Interviewer: A tryptophan on a strand is the landmark of this site, on a CS domain-containing protein from Paralvinella palmiformis.

The target sequence is: MAEGSLSDGRFPPEIVVSDDDPSRGYFTIIMTIPKMRVKSSWKGVKRIIEVENGKQKIDINNESVSVHIQIQDDGKTMTYSYVKKLPEDVIPIKCDFKLKKEQVRLTLRKKENNSWGQHSSHFMKRS

The starting nanobody is: EVQLVESGGGLVQPGGSLRLSCAASGRITDDAMMGWYRQAPGKGRELVAGIFLGDGSTGYADSVKGRFTISRDNAKNTLYLQMNSLRPEDTAVYYCAFTILREDEQGVLEPDYWGQGTLVTVSS

Structure prediction before any mutation:
């Protein structure tokens, strides 16, 4: 049984991307995760925001991003996957992600200050 | 429009205990956290314990974990800090604080309202 985790992640139904200008330093990816709720949690005395009704695994490295969100709603489990090879390197320690109700936002610090506007289709489609 | 009044500070010997109280009044909502900050002489303010009002979960600085317990009496809108196994380095003015939780704000949050502070001195 190829587990659902190997092949079953749904692509987020809505993706918006934005290339910061004039700084040209950051690229933002915003994805909709239906029915995702979030909660505040503690890391020491720091507030972090994480998925309430499921699990999250978000990895940003210099050449790729991956977002895996599992949602439990009304007895059903839904898995969303967003995996992309980046067109150019980013600087992972300067990248960030943030969650809010039904949304994951990735903020990527590009290593080179080149525009990624030509790559919008790559980020907004499953491939 | 949240008012905070601390009490319970005093002089205590090392190894002793104190319980701080913070009476909160005004517009208290579940979309908030309350916390205890302290400021020792010559040092900045630091958050030592916090509690989210929505679910009651708590967080602690490493320096007080296992010794301090934050808790809340929802019926009285009162926040407590039970401080056990006190050390001289716990000497500080302790402040109760109230922070409105904003949608995507993370990290050590900046409080919106502060109490007046209560002095705790740990000394033989």
């Amino acid at each position: 049984m190829a587990e659902g985790s190997l092949s079953d992640g749904r692509f987020p139904p809505e993706i918006v991307v934005s290339d910061d200008d004039p700084s040209r330093g950051y690229f933002t990816i915003i994805m909709t995760i239906p029915k995702m709720r979030v909660k505040s949690s503690w890391k020491g005395v720091k507030r972090i925001i994480e998925v309430e009704n499921g699990k999250q695994k978000i990895d940003i490295n210099n050449e790729s991003v991956s977002v895996h969100i599992q949602i439990q709603d009304d007895g059903k489990t839904m898995t969303y996957s967003y995996v992309k090879k980046l067109p150019e390197d980013v600087i992972p320690i300067k990248c960030d992600f943030k969650l809010k109700k039904e949304q994951v936002r990735l903020t990527l610090r590009k290593k080179e200050n080149n525009s990624w506007g030509q790559h919008s289709s790559h980020f907004m489609k499953r491939s | 429009e949240v008012q905070l009044v601390e009490s319970g500070g005093g002089l205590v010997q090392p190894g002793g205990s104190l319980r701080l109280s913070c009476a909160a009044s005004g517009r208290i909502t579940d979309d908030a956290m309350m916390g205890w900050y302290r400021q020792a002489p010559g040092k900045g303010r630091e958050l030592v314990a916090g509690i989210f009002l929505g679910d009651g979960s708590t967080g602690y600085a490493d320096s007080v974990k296992g010794r301090f317990t934050i808790s809340r009496d929802n019926a009285k809108n009162t926040l407590y800090l039970q401080m056990n196994s006190l050390r001289p380095e716990d000497t500080a003015v302790y402040y109760c604080a109230f922070t409105i939780l904003r949608e995507d704000e993370q990290g050590v949050l900046e409080p919106d309202y502060w109490g007046q502070g209560t002095l705790v001195t740990v000394s033989s």

How do they meet?

Designer: Every structure and outcome here comes from computation rather than measurement. Numbering runs sequentially along each chain, not by an antibody scheme. The binder's M33 in CDR1 and F52 in CDR2 rest against that tryptophan, target W42. CDR3 forms backbone hydrogen bonds with target R47, while binder F52, L101 and L109 pack against the same arginine.

Interviewer: What does F52Q/E105D do to the nanobody?

Designer: It underperforms the start in silico. The F52 ring covers target S40, S41, W42 and R47. Glutamine hydrogen-bonds to S40 and R47 but packs only against W42. In CDR3, D105 keeps the backbone bond to target R47. Lost aromatic packing is a plausible cause, though neither substitution is isolated.

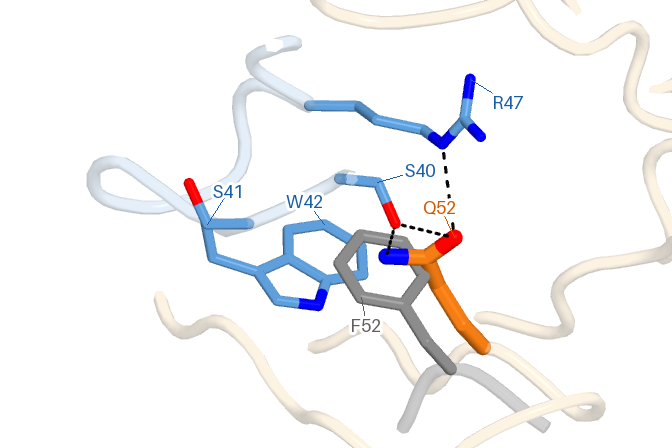
F52Q beside target S40, S41, W42 and R47, with the old side chain gray, the new one orange and target residues blue. These views use one predicted model apiece and draw its polar contacts as dashes; only those that persist from model to model count as bonds in the text.

Interviewer: And F52N/T58P, both in CDR2?

Designer: The modelled interaction gets weaker. Asparagine only grazes target S40 and W42, and binder L109 loses its contact with target R47. Proline, like the threonine before it, hardly reaches W42. Again I suspect the missing ring.

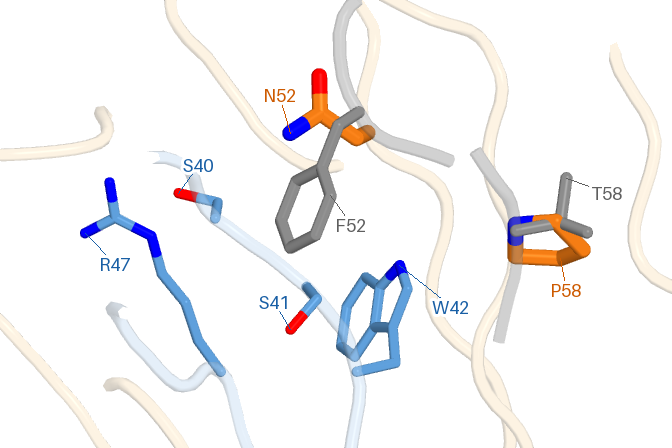
F52N/T58P with target S40, S41, W42 and R47.

Interviewer: How does M33D/G59R fare?

Designer: It is far inferior by the score, and no reliable binding arrangement emerges. A charge replaces the methionine against target W42, and a long side chain replaces a CDR2 glycine lying near target W42 and G44. Either could be disruptive.

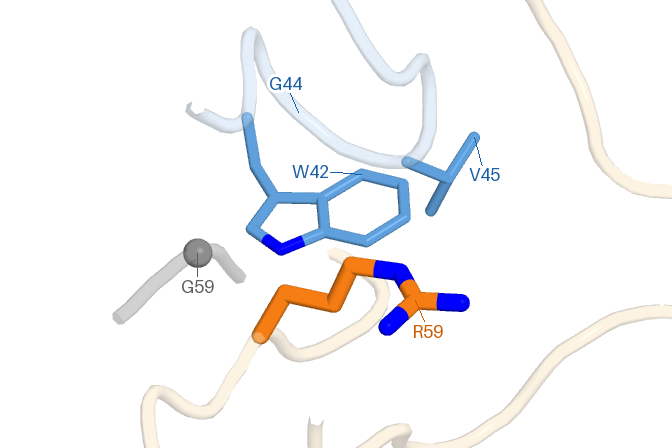
G59R with target W42, G44 and V45.

Interviewer: What about D55L/Q106E?

Designer: This design outperforms the start in silico and becomes the current lead. In CDR2, D55 merely brushes target S40, whereas leucine lies against target K39. In CDR3, E106 keeps glutamine's contacts with target I48 and I49 and adds a salt bridge to target K98. Either gain may offset the lost backbone bond between binder Y60 and target G44.

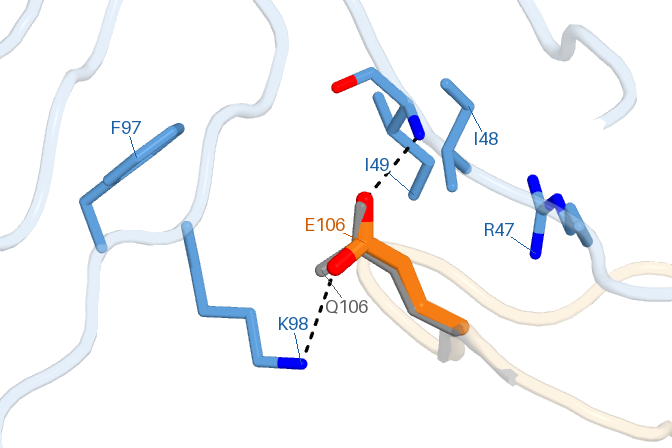
Q106E with target R47, I48, I49, F97 and K98.

Interviewer: What comes of M33I/V108Q?

Designer: It is inferior to the current lead by the score. Isoleucine still meets target W42, but glutamine in CDR3 gives up valine's packing against target K46. The salt bridge from binder E103 to target K100 also goes. Those losses may matter, but I cannot separate the substitutions.

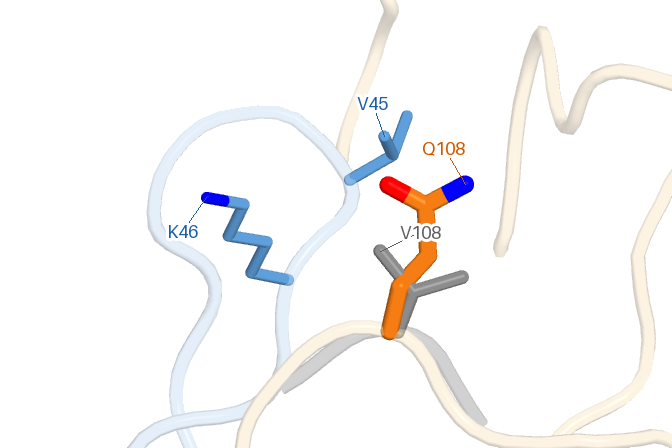
V108Q with target V45 and K46.

Interviewer: And F52Q/E103Y?

Designer: It underperforms by a wide margin in silico, with no dependable placement on the target. It removes both the F52 ring and the CDR3 glutamate that pairs with target K100, so the two losses may compound.

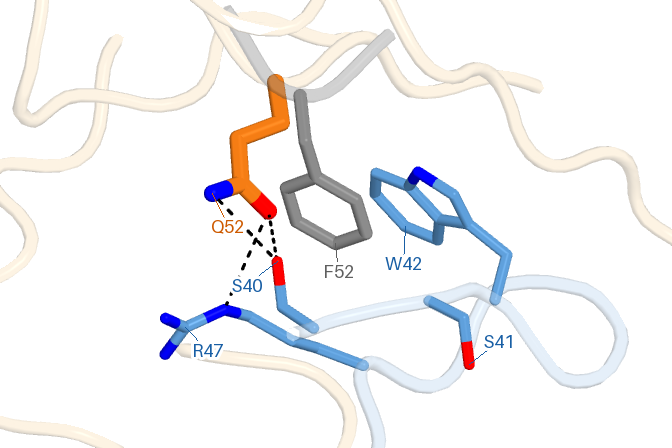
F52Q with target S40, S41, W42 and R47.

Interviewer: What happens with G54R?

Designer: The modelled interaction gets stronger, making this the current lead. The CDR2 glycine has no steady contact, while arginine reaches out to hydrogen-bond with the backbone of target V38 and form a salt bridge with target E52. Its length and positive charge both appear useful.

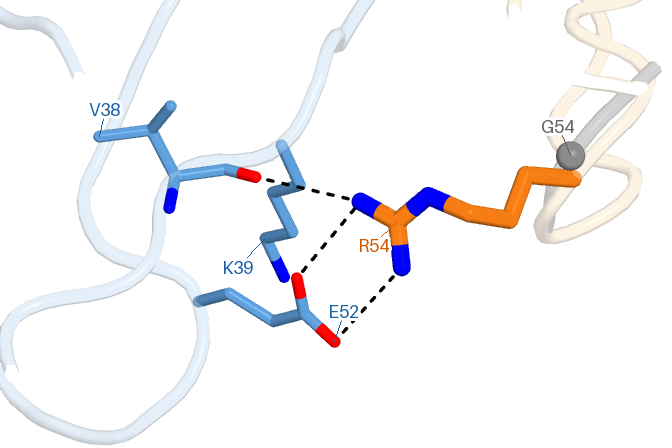
G54R with target V38, K39 and E52.

Interviewer: How about E103D?

Designer: It is about level by the score, so the current lead keeps E103. The shorter aspartate loses glutamate's contact with target K100, which suggests that contact contributes little here.

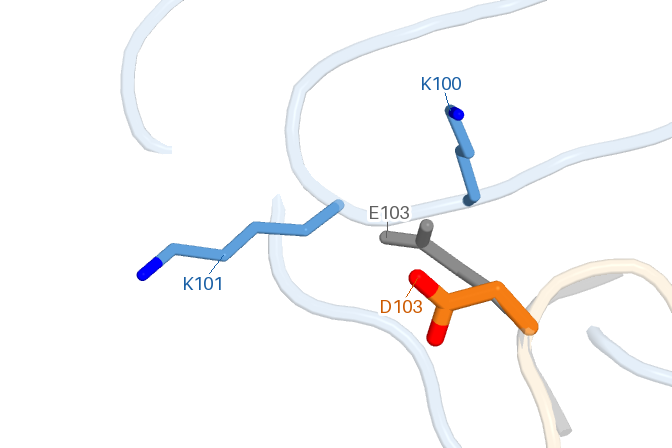
E103D with target K100 and K101.

Interviewer: What does M33W/G107V do?

Designer: The modelled interaction gets much weaker, and the complex cannot be placed with confidence. Tryptophan may crowd target W42, or valine may distort CDR3 where G107 bonds backbone to backbone with target R47. Both remain guesses.

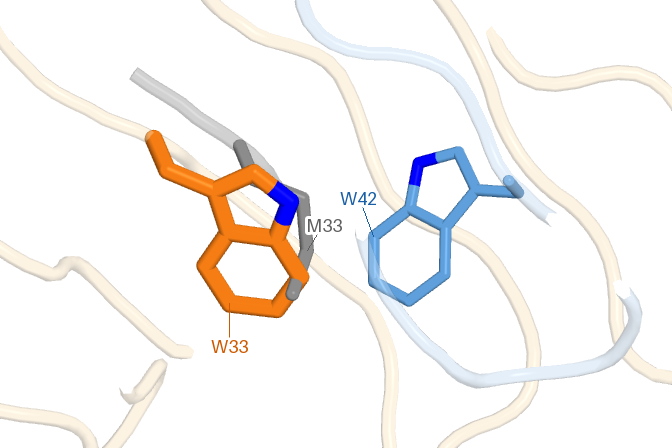
M33W with target W42.

Interviewer: And L109E?

Designer: It underperforms in silico. Leucine's packing against target R47 becomes a salt bridge, while binder E103 and V108 lose their contacts with target K100 and K46. An exposed charge pair apparently does not repay the packing lost along CDR3.

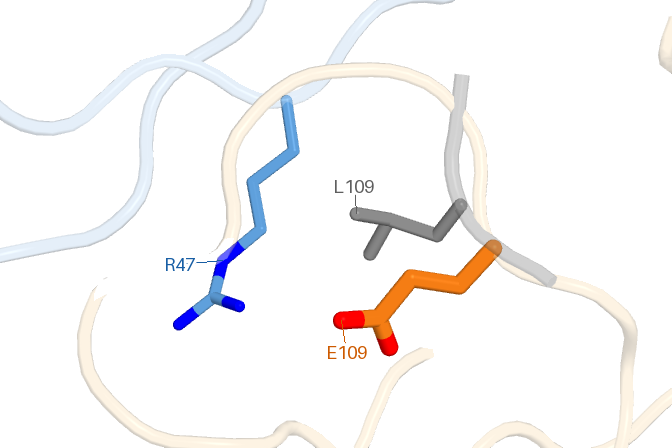
L109E with target R47.

Interviewer: Where does G50S/L101E land?

Designer: It is greatly inferior by the score. Serine in CDR2 presses against target W42, which glycine only skims. E101 keeps leucine's packing against target R47, adding a salt bridge there and a hydrogen bond to target S40. But binder R54 loses its links to target V38 and E52, so the local gains may come with a costly shift.

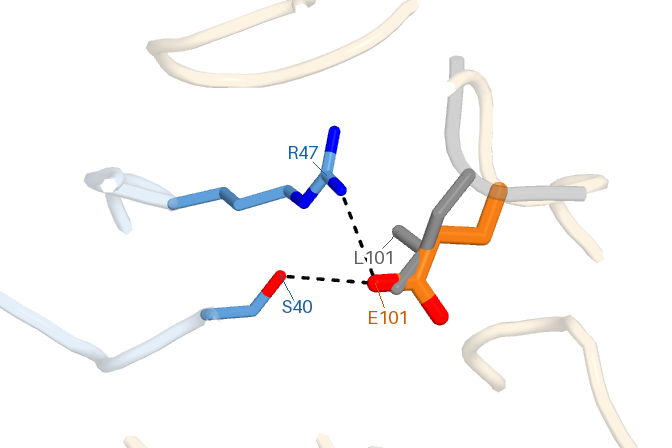
L101E with target S40 and R47.

Interviewer: What about D104L?

Designer: It is superior by the score and becomes the current lead. The CDR3 aspartate makes only glancing contact, whereas leucine settles against target K98 and K100. Lysines have long hydrocarbon stems, and covering them seems to outweigh losing the salt bridge between binder E106 and target K98.

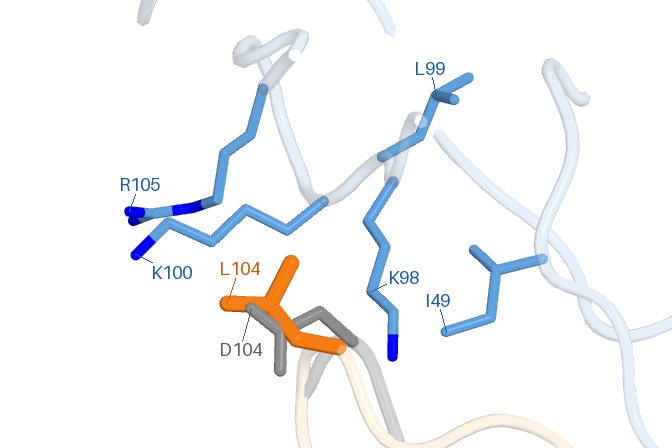
D104L with target I49, K98, L99, K100 and R105.

Interviewer: How does G59I do?

Designer: It underperforms heavily in silico and yields no trustworthy pose. Glycine sits just beside target W42 and G44, probably leaving no room for a branched side chain.

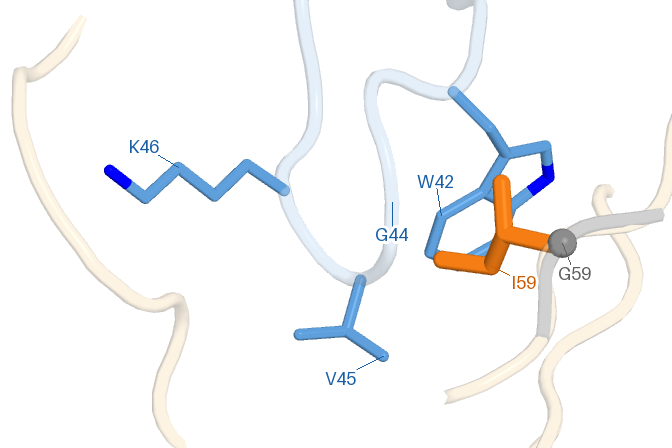
G59I laid onto the earlier design's pose, with target W42, G44, V45 and K46.

Interviewer: And T58M?

Designer: The modelled interaction is essentially unchanged, and T58 stays. Both side chains scarcely reach target W42, so methionine's extra length seems to find nothing to hold.

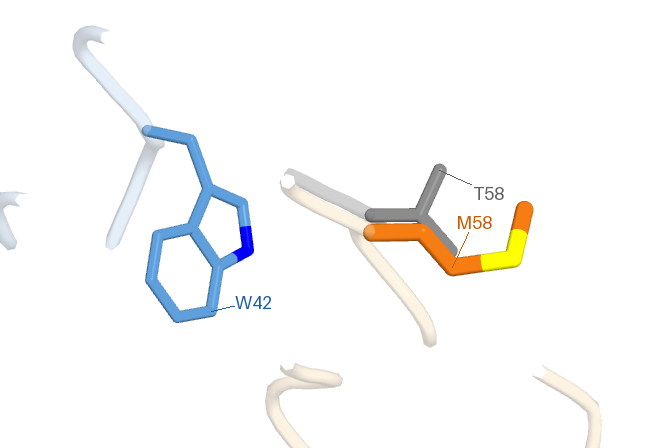
T58M with target W42.

Interviewer: What happens with G59F?

Designer: By the score it is far inferior, and the binding geometry is uncertain. Charged, branched and aromatic replacements all accompany this result, which points to limited space beside target W42 and G44.

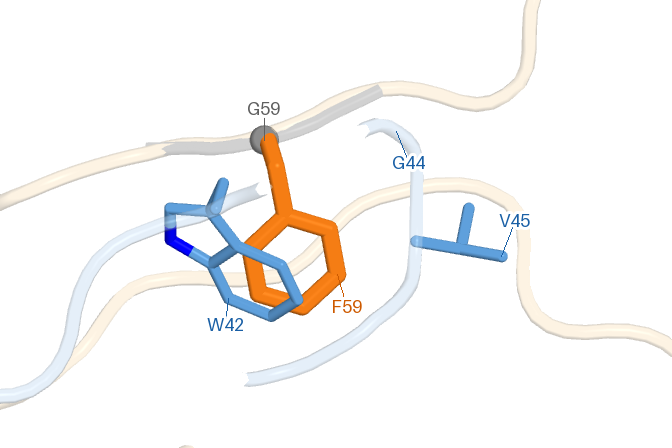
G59F laid onto the earlier design's pose, with target W42, G44 and V45.

Interviewer: How about G50A/S57E?

Designer: The modelled interaction gets weaker. Alanine adds packing against target W42, and E57 in CDR2 keeps serine's backbone bond to it. Binder Y60 regains its bond to target G44, but binder R54 loses target V38 and E52. The design containing G50S shows the same pattern, suggesting that a side chain at 50 shifts the binder, though neither case isolates it.

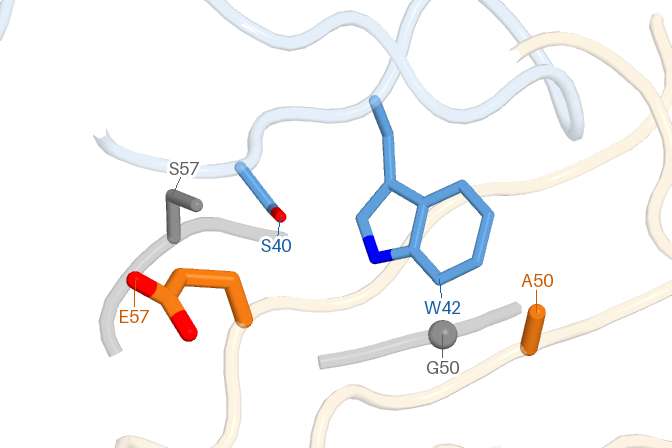
G50A/S57E with target S40 and W42.

Interviewer: Which design comes out best overall?

Designer: The one carrying G54R/D55L/D104L/Q106E. It far outperforms the start in silico, and its interface is confidently predicted.

Its sequence is: EVQLVESGGGLVQPGGSLRLSCAASGRITDDAMMGWYRQAPGKGRELVAGIFLRLGSTGYADSVKGRFTISRDNAKNTLYLQMNSLRPEDTAVYYCAFTILRELEEGVLEPDYWGQGTLVTVSS

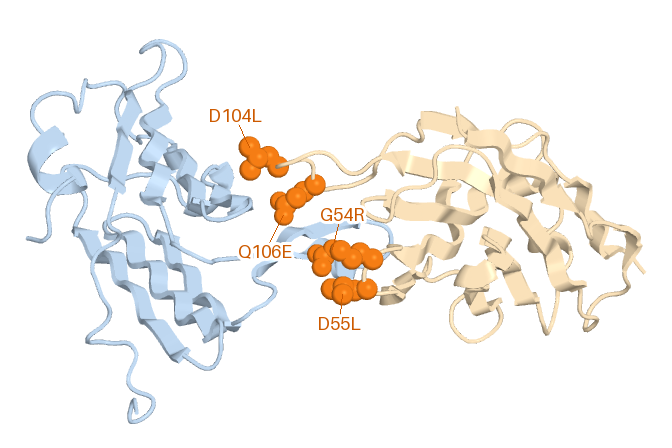
The whole final complex, with the target pale blue, the binder pale orange and side chains that differ from the start as orange spheres.

Interviewer: So what does this target want from a binder?

Designer: The predictions favor nonpolar packing around target W42 and R47, supplied by binder M33, framework L47, an aromatic F52, L101 and L109. Backbone hydrogen bonds accompany it, from binder S57 to target W42 and from binder R102, E105 and G107 to target R47.

Around that core, they favor a long positive side chain at binder 54 to reach target V38 and E52, and hydrophobic ones against the target's lysines: binder L104 on K98 and K100 and, less certainly, L55 on K39 and V108 on K46. Glutamate at binder 106 fits against target I48 and I49, though its benefit is never separated from that of L55. Binder positions 58 and 103 each tolerate some change.

They argue against bulk at binder G59, and more tentatively against replacing G50 or G107 or making position 52 polar. They also discourage adding an acid merely because the target is basic: a new salt bridge to target R47 brings no predicted gain in designs that give up contacts elsewhere.